# Fitting a helical minibinder to a UVR domain-containing protein

This site posed a problem of mixed chemistry: a binder had to cover a long helical surface on which leucines, alanines and aromatic rings lay among many charged side chains. Covering the greasy parts risked burying a charge without a partner. The target was a UVR domain-containing protein from Stephania yunnanensis, possibly a single domain of it.

Target sequence: MVFFNSYQTLDPIDPSPTSTSTPLDENDERIDGLVAESVSSEEEFEGIRGGVMEKIGRIRGAVSEVSKLRKEVARNRRKAVETVNLSAVKYREFEEELEEACEAEDFETADRVSERLSEVEKERRSL

The starting design was a 64-residue minibinder with two helices and an acidic tail.

Starting binder: MSFEEVNELFREVLKPLIAAQRKGEKPSPELRRAFRELYREFRRSIRFFIYYDLLGDDDDDDDQ

Computed backbone of the complex, before any changes:
Amino acid sequence: MVFFNSYQTLDPIDPSPTSTSTPLDENDERIDGLVAESVSSEEEFEGIRGGVMEKIGRIRGAVSEVSKLRKEVARNRRKAVETVNLSAVKYREFEEELEEACEAEDFETADRVSERLSEVEKERRSL
Amino acid sequence: MSFEEVNELFREVLKPLIAAQRKGEKPSPELRRAFRELYREFRRSIRFFIYYDLLGDDDDDDDQ
Repeated sequence: MVFFNSYQTLDPIDPSPTSTSTPLDENDERIDGLVAESVSSEEEFEGIRGGVMEKIGRIRGAVSEVSKLRKEVARNRRKAVETVNLSAVKYREFEEELEEACEAEDFETADRVSERLSEVEKERRSL
Repeated sequence: MSFEEVNELFREVLKPLIAAQRKGEKPSPELRRAFRELYREFRRSIRFFIYYDLLGDDDDDDDQ
């Protein structure tokens, strides 16, 4: 089967590593570098160090942003869990009240409980 | 059916039951059956809010 052969040789390995078809740019820079390397070796070294420090700064910034996002997500998750726990307790209390009211045929109480359940559900949805 | 829809139906059935209770009358057997059926659905909705909507909350996540 010819199909699977072609898809298999390309896919698992990163089928287009030659995507870096910008070698034309590298050509120009290499020719220039021969002269610069002999004359501005200290300047080239300082440029490399500056580039590394800049990349370190960007990585730190990205890590800081991810850390802030993780803290925000954790905080929102804790708030959601707390809200769920409060709602679950309320729903269970309402269910018990409703069952007792229905057993006693206390329909006014059942109506009041049902109204409060509606309010709790509205509040939960707005979260 | 949604919790709000069940809640509304539940309360609509409660209105004539409350009126009968205030008159000292017994509700009709049909009304009592309707009330019992909607109460069961109401309880089921509450359990969904506790277990499915609040915990994992894919409303229709590929259950059967």

All structures and binding effects here were computed, and none was observed experimentally. Each step altered the current lead, meaning the best design up to that point, and was compared with it. Residues numbered 77 or higher belong to the target, and all lower numbers to the binder.

## The edges of the site

In step 1, the L54Q change in helix 2 left the binder's predicted affinity about the same. Leu54 had packed against target Val84 and Arg124, whereas glutamine only grazed Asn85 and Ala88, and the binder shifted position. That hydrophobic contact seemed dispensable, but the starting design remained the current lead.

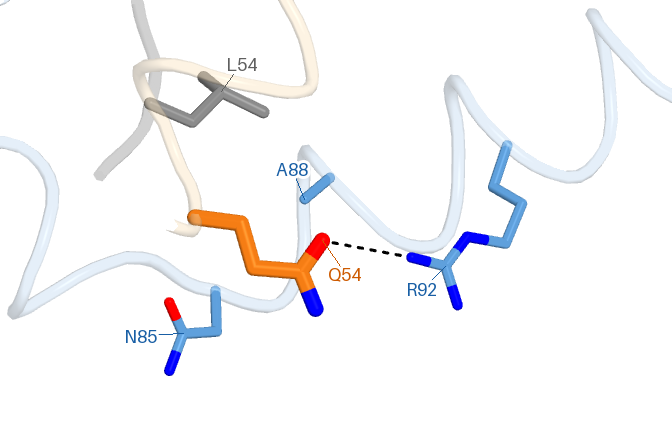
L54Q near target Asn85, Ala88 and Arg92, with the old binder laid onto the new pose, the old side chain gray, the new one orange and target residues blue. Here and below, any dashes link polar atoms that lie close in one sampled model; a bond that most other predictions lack is treated as absent in the text.

When the binder took on E4F in step 2, the result was a predicted improvement in binding. Glu4, in helix 1, had packed against target Arg125 and formed a salt bridge with it. Phenylalanine gave up the charge pair but lay against Glu121, Lys122 and Arg125. Long charged side chains have nonpolar stems, and covering these was probably worth more than an exposed salt bridge. E4F was carried forward.

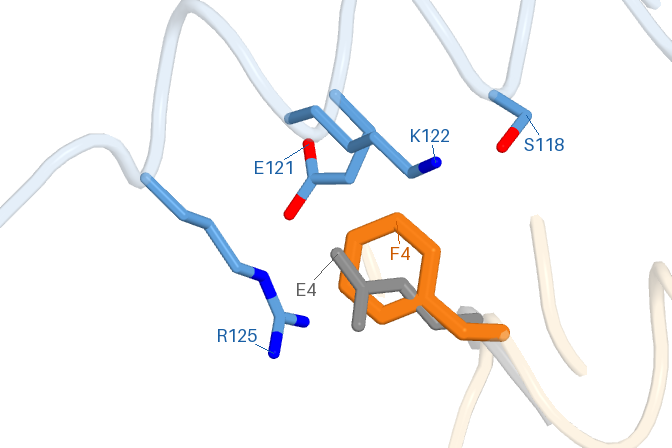
E4F beside target Ser118, Glu121, Lys122 and Arg125.

With R11P and F49Y in step 3, the modelled complex seemed far more loosely bound. Arg11 in helix 1 had formed salt bridges with target Asp111 and Glu115, while Phe49 in helix 2 had packed on Tyr91, Glu121 and Arg124. The variant could not be placed reliably and was dropped. Proline removes the charge and disrupts helical hydrogen bonding, making it the likelier cause, though the tyrosine was not tested separately.

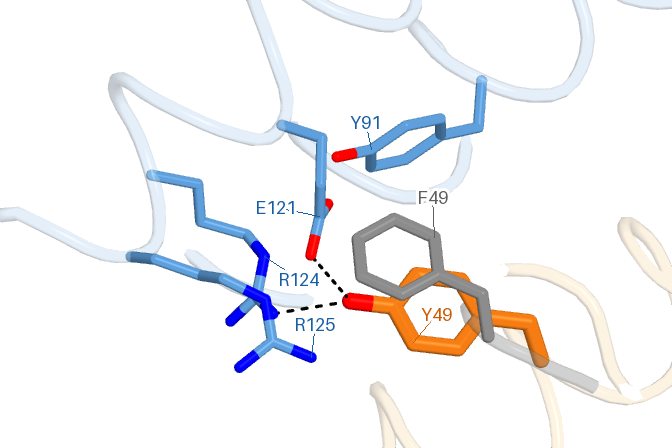
F49Y with target Tyr91, Glu121, Arg124 and Arg125.

## Around target Phe107 and Leu98

For the L17F and R36N variant of step 4, predicted binding strength shrank. Position 17 in helix 1 touched target Phe107 as either residue, and position 36 in helix 2 had no stable contact either way. Binder Asn7 and Glu8 gained hydrogen bonds to Ser118, but Phe3, Phe4 and Phe10 lost packing on Glu121, Lys122 and Ser114, respectively. Helix 1 may have seated less well, though neither change could be singled out, and both were discarded.

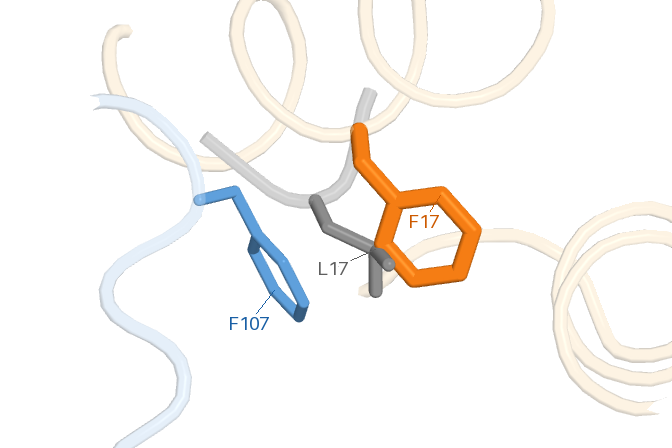
L17F next to target Phe107.

In step 5, the Q21V change in helix 1 decreased the computed affinity. Gln21 had packed on target Phe107 and hydrogen-bonded to the backbone of Glu105, in a loop. Valine kept the packing, but its side chain cannot form hydrogen bonds. Farther away, binder Phe4 lost contact with Lys122 and Arg125, while Ile46 gained Tyr91 and Glu95. The amide plausibly helped hold helix 1 in register, and glutamine stayed.

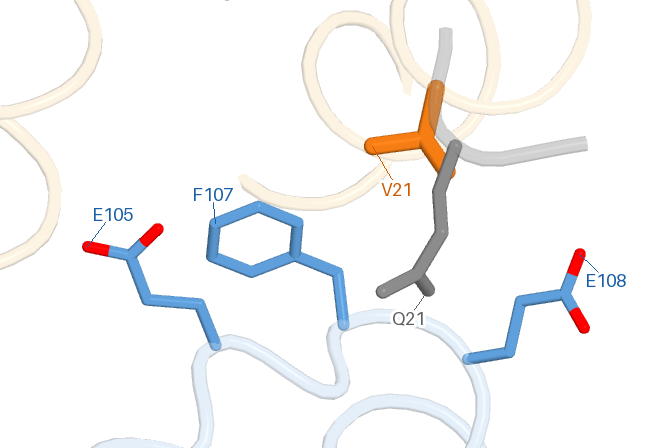
Q21V near target Glu105, Phe107 and Glu108.

Giving the binder Q21W and R22M in step 6 led to a large predicted loss of binding. The pair replaced both the glutamine that bonded to target Glu105 and the neighboring arginine that formed a salt bridge with Glu108. No trustworthy arrangement emerged, so lost polar pairing and the bulk of tryptophan both remained possible causes. Neither change was kept.

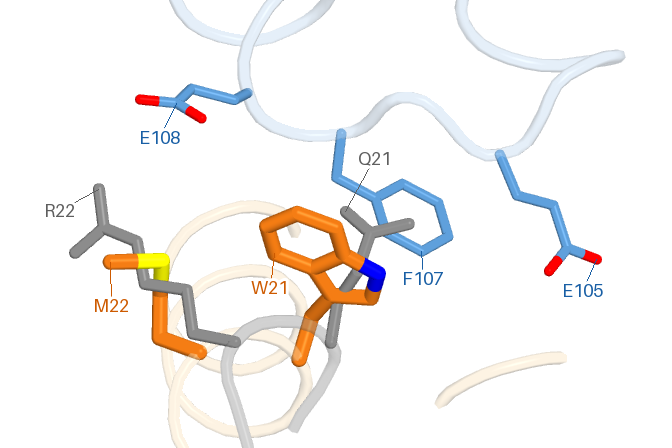
Q21W and R22M with target Glu105, Phe107 and Glu108.

With F10Y in step 7, the complex was predicted to be much more loosely bound. Phe10 in helix 1 had packed against target Leu98 and Ser114, and the tyrosine variant had no dependable binding position. Since the only addition was a hydroxyl, a reasonable inference was that this spot lacked the room or a partner for it. Phenylalanine stayed.

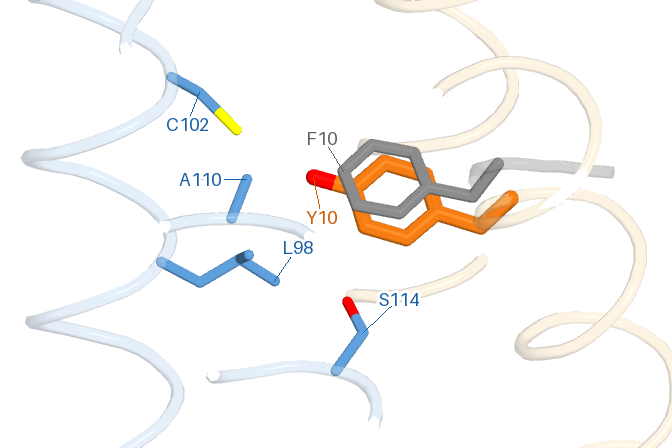
F10Y among target Leu98, Cys102, Ala110 and Ser114.

## Helix 2 and target Tyr91

For the F35S and I46K variant of step 8, computed binding strength grew. Phe35 had packed on target Cys102 and Phe107, while serine only brushed Phe107. Position 46 traded isoleucine's contact with Leu117 for lysine's with Tyr91. The binder shifted, bringing its Phe3 against Tyr91 and Ser118, while Ile50 lost Tyr91 and Asp53 lost its salt bridge to Arg124. These contacts did not clearly explain the gain, and neither change could take sole credit. Both entered the current lead.

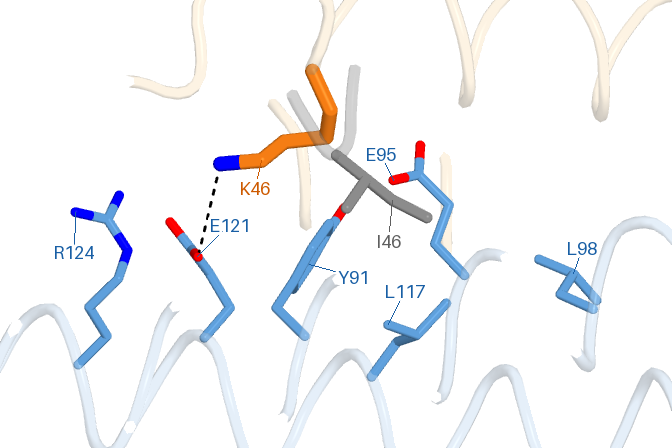
I46K with target Tyr91, Glu95, Leu98, Leu117, Glu121 and Arg124.

In step 9, K46I and F49V together increased the predicted affinity. The restored isoleucine returned to target Leu117. Phe49 had by then been only skimming Ala88 and Arg124, whereas valine packed on Tyr91. As the binder moved again, its Arg47 gained a salt bridge with Glu95 and Phe42 reached Ser114, although Phe3 gave up its new contacts and Asn7 lost a hydrogen bond to Ser114. Compact branched side chains may have suited this nonpolar stretch, but their contributions were not separated. The current lead now carried E4F, F35S and F49V.

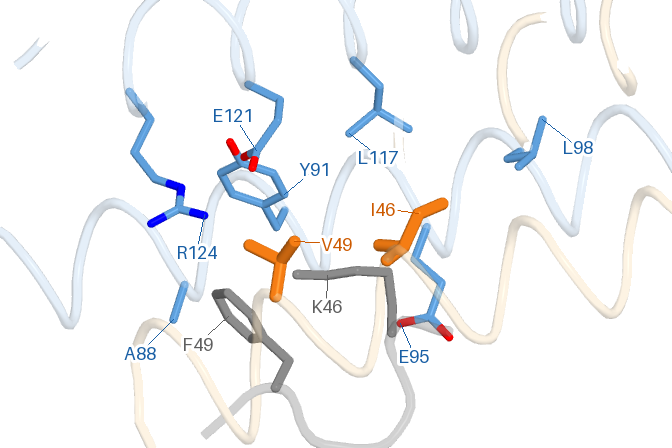
K46I and F49V near target Ala88, Tyr91, Leu98 and Leu117.

## The acidic tail and the nearby helix ends

When the binder took on D59P and D62E in step 10, predicted binding was essentially unchanged. In the tail, Asp59 had made glancing contact with target Val81, and proline made no lasting contact. Position 62 had no steady partner as either acid. The tail appeared to contribute little, and the current lead stood.

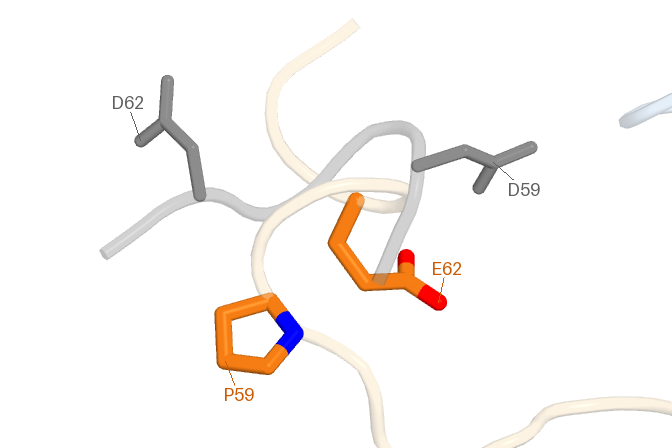
D59P and D62E, with the old binder laid onto the new pose and no target residue close enough to draw.

With F3Y and V49L in step 11, the modelled complex seemed just as tightly bound. At the start of helix 1, tyrosine kept phenylalanine's packing on target Leu117 and Glu121 and added a hydrogen bond to the Leu117 backbone. Leu49 kept Tyr91 and also reached Glu121. Binder Arg43 lost its salt bridge to Glu95, while Asp53 moved away from the like charge of Glu121. Gains and losses may have cancelled, and the pair was not adopted. Unlike position 10, position 3 offered a hydroxyl a partner.

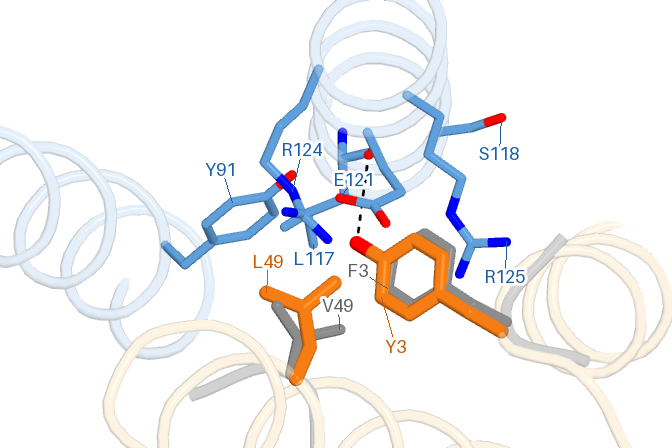
F3Y and V49L near target Tyr91, Leu117, Glu121 and Arg124.

For the D57G variant of step 12, predicted binding strength persisted. Neither residue at this tail position engaged the target steadily, so the lost charge and added flexibility probably mattered little. Binder Leu54 picked up packing on Arg124 without evident benefit, and Asp57 stayed.

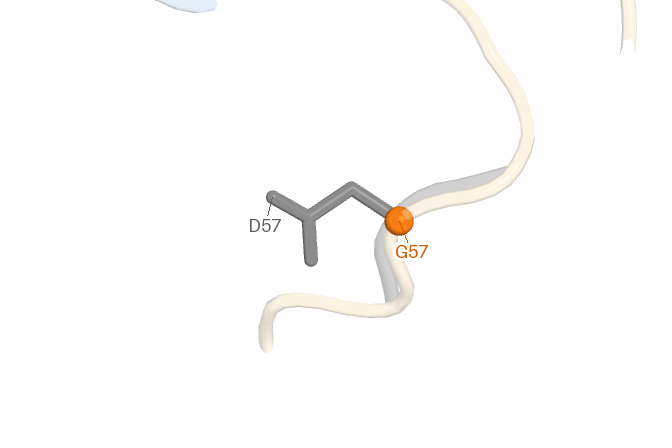
D57G, with no target residue near enough to show.

In step 13, the D53L change in helix 2 did not appreciably alter the computed affinity. Asp53 had formed a salt bridge with target Arg124 but sat near the repelling Glu121. Leucine instead packed on Ser87, Ala88, Tyr91 and Arg124, while its neighbor Leu54 lost Ser87 and Tyr91. Binder Arg43 gained a salt bridge to Glu99, and Arg32 lost one to Glu105. Contacts seemed to have been redistributed more than added, and the current lead was retained.

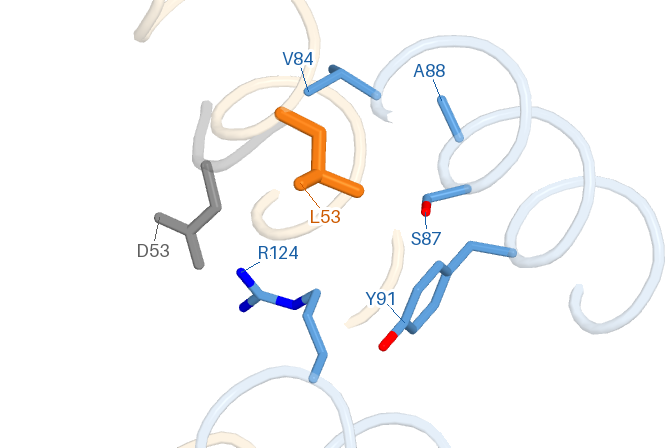
D53L against target Val84, Ser87, Ala88, Tyr91 and Arg124.

## Aromatic and charged positions on both helices

Giving the binder F3H and R22M in step 14 produced a large predicted loss of binding. Phe3 had covered target Leu117 and Glu121, and Arg22 had paired with Glu108, so both ends of helix 1 were affected. The variant found no reliable placement and was set aside. R22M had now appeared in two badly weakened variants, which cast suspicion on it, but the smaller, more polar histidine could also have been responsible.

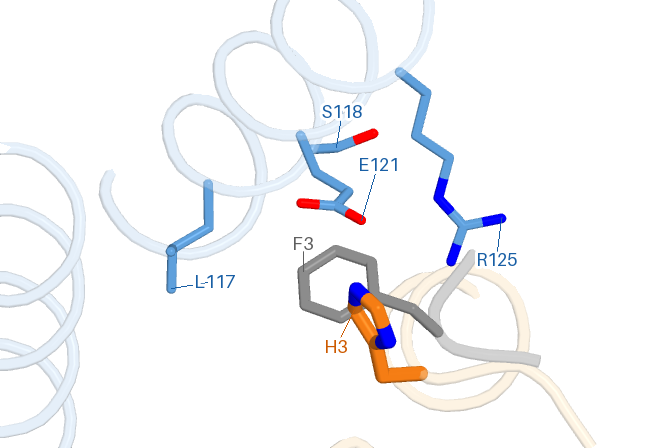
F3H near target Leu117, Ser118, Glu121 and Arg125, with the variant laid onto the earlier design's pose.

With F42Y and D60E in step 15, the complex was predicted to be about as tightly bound. Phe42 in helix 2 had packed on target Leu98, Ser114 and Leu117. Tyrosine lost Leu117 but hydrogen-bonded to Ser114, which may have paid for accommodating its hydroxyl. In the tail, Glu60 lost the faint contact that Asp60 had made with Arg77. Neither change was carried forward.

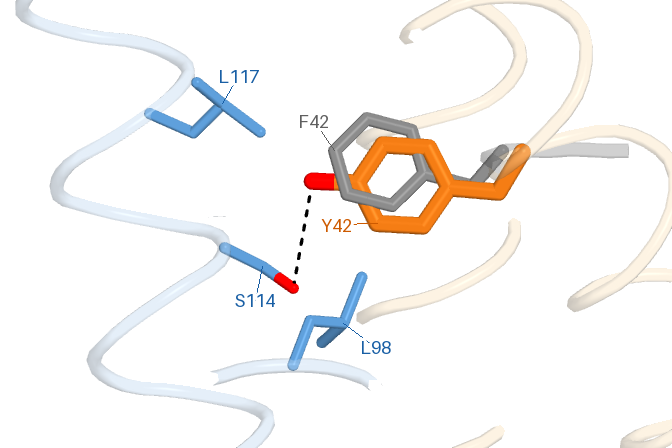
F42Y beside target Leu98, Ser114 and Leu117.

For the F4V and R11N variant of step 16, computed binding strength shrank sharply. Where Phe4 had spanned target Glu121, Lys122 and Arg125, valine scarcely reached Glu121. Asn11 hydrogen-bonded to Ser114 but gave up arginine's salt bridge with Asp111 and its packing on Ser114 and Glu115. New contacts from binder Asn7, Phe10 and Ile18 did not compensate. Both replacements were probably too short, though their effects were not separated, and both were dropped.

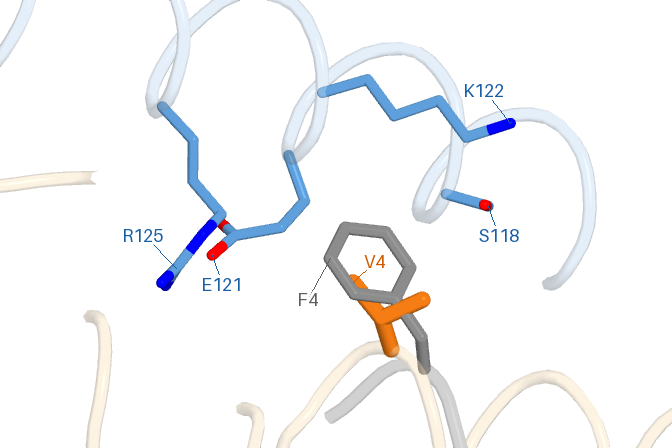
F4V near target Ser118, Glu121, Lys122 and Arg125.

In step 17, R32F and L55M, both in helix 2, left the predicted affinity about where it was. Phenylalanine exchanged arginine's salt bridge with target Glu105 for packing on Glu105 and Phe107, apparently an even trade. Methionine rested on Ala88 as leucine had. The current lead stayed in place.

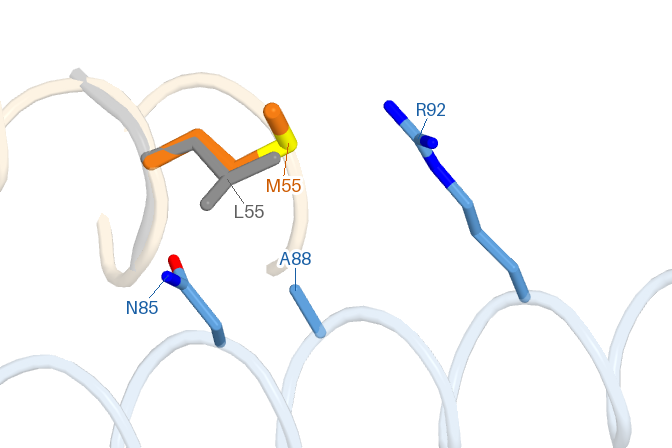
L55M near target Asn85, Ala88 and Arg92.

## The interface as a whole

The best design was the one from step 9, carrying E4F, F35S and F49V. It was predicted to bind far better than the start, with a confidently modelled interface.

Final binder: MSFFEVNELFREVLKPLIAAQRKGEKPSPELRRASRELYREFRRSIRFVIYYDLLGDDDDDDDQ

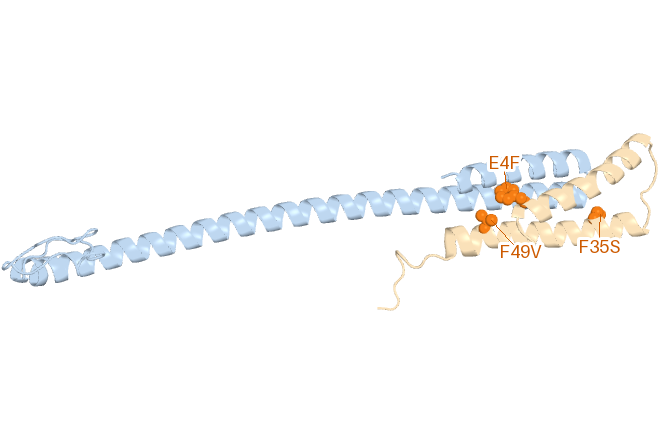
The whole final complex, with the target pale blue, the binder pale orange and side chains that differ from the start as orange spheres.

The predictions favored a nonpolar strip along both binder helices. Phe3, Phe10, Tyr39, Phe42 and Ile46 covered the region around target Leu98 and Leu117, while Leu14, Leu17 and Ile18 gathered on Phe107, and Val49, Ile50 and Leu54 met Tyr91. A broad ring at position 4, across the stems of target Glu121, Lys122 and Arg125, gave the only gain traceable to a single change. Ser35 and Val49 arrived with companion changes, so their individual value remained uncertain.

Around that strip, the models favored keeping binder Gln21 for the target's Glu105 backbone, and Arg11 and Arg22 for Asp111 and Glu108, although those arginines were only ever replaced alongside another change. Binder Arg43 and Arg47 paired with target Glu95. Positions 32, 53, 54 and 55 and the tail tolerated the replacements tried without predicted gain.

The predictions argued against a hydroxyl at binder position 10, although tyrosine was tolerated at positions 3 and 42, where it found a hydrogen-bond partner. They also argued against losing the amide at position 21 and, less directly, against proline within helix 1 or short side chains at positions 4 and 11.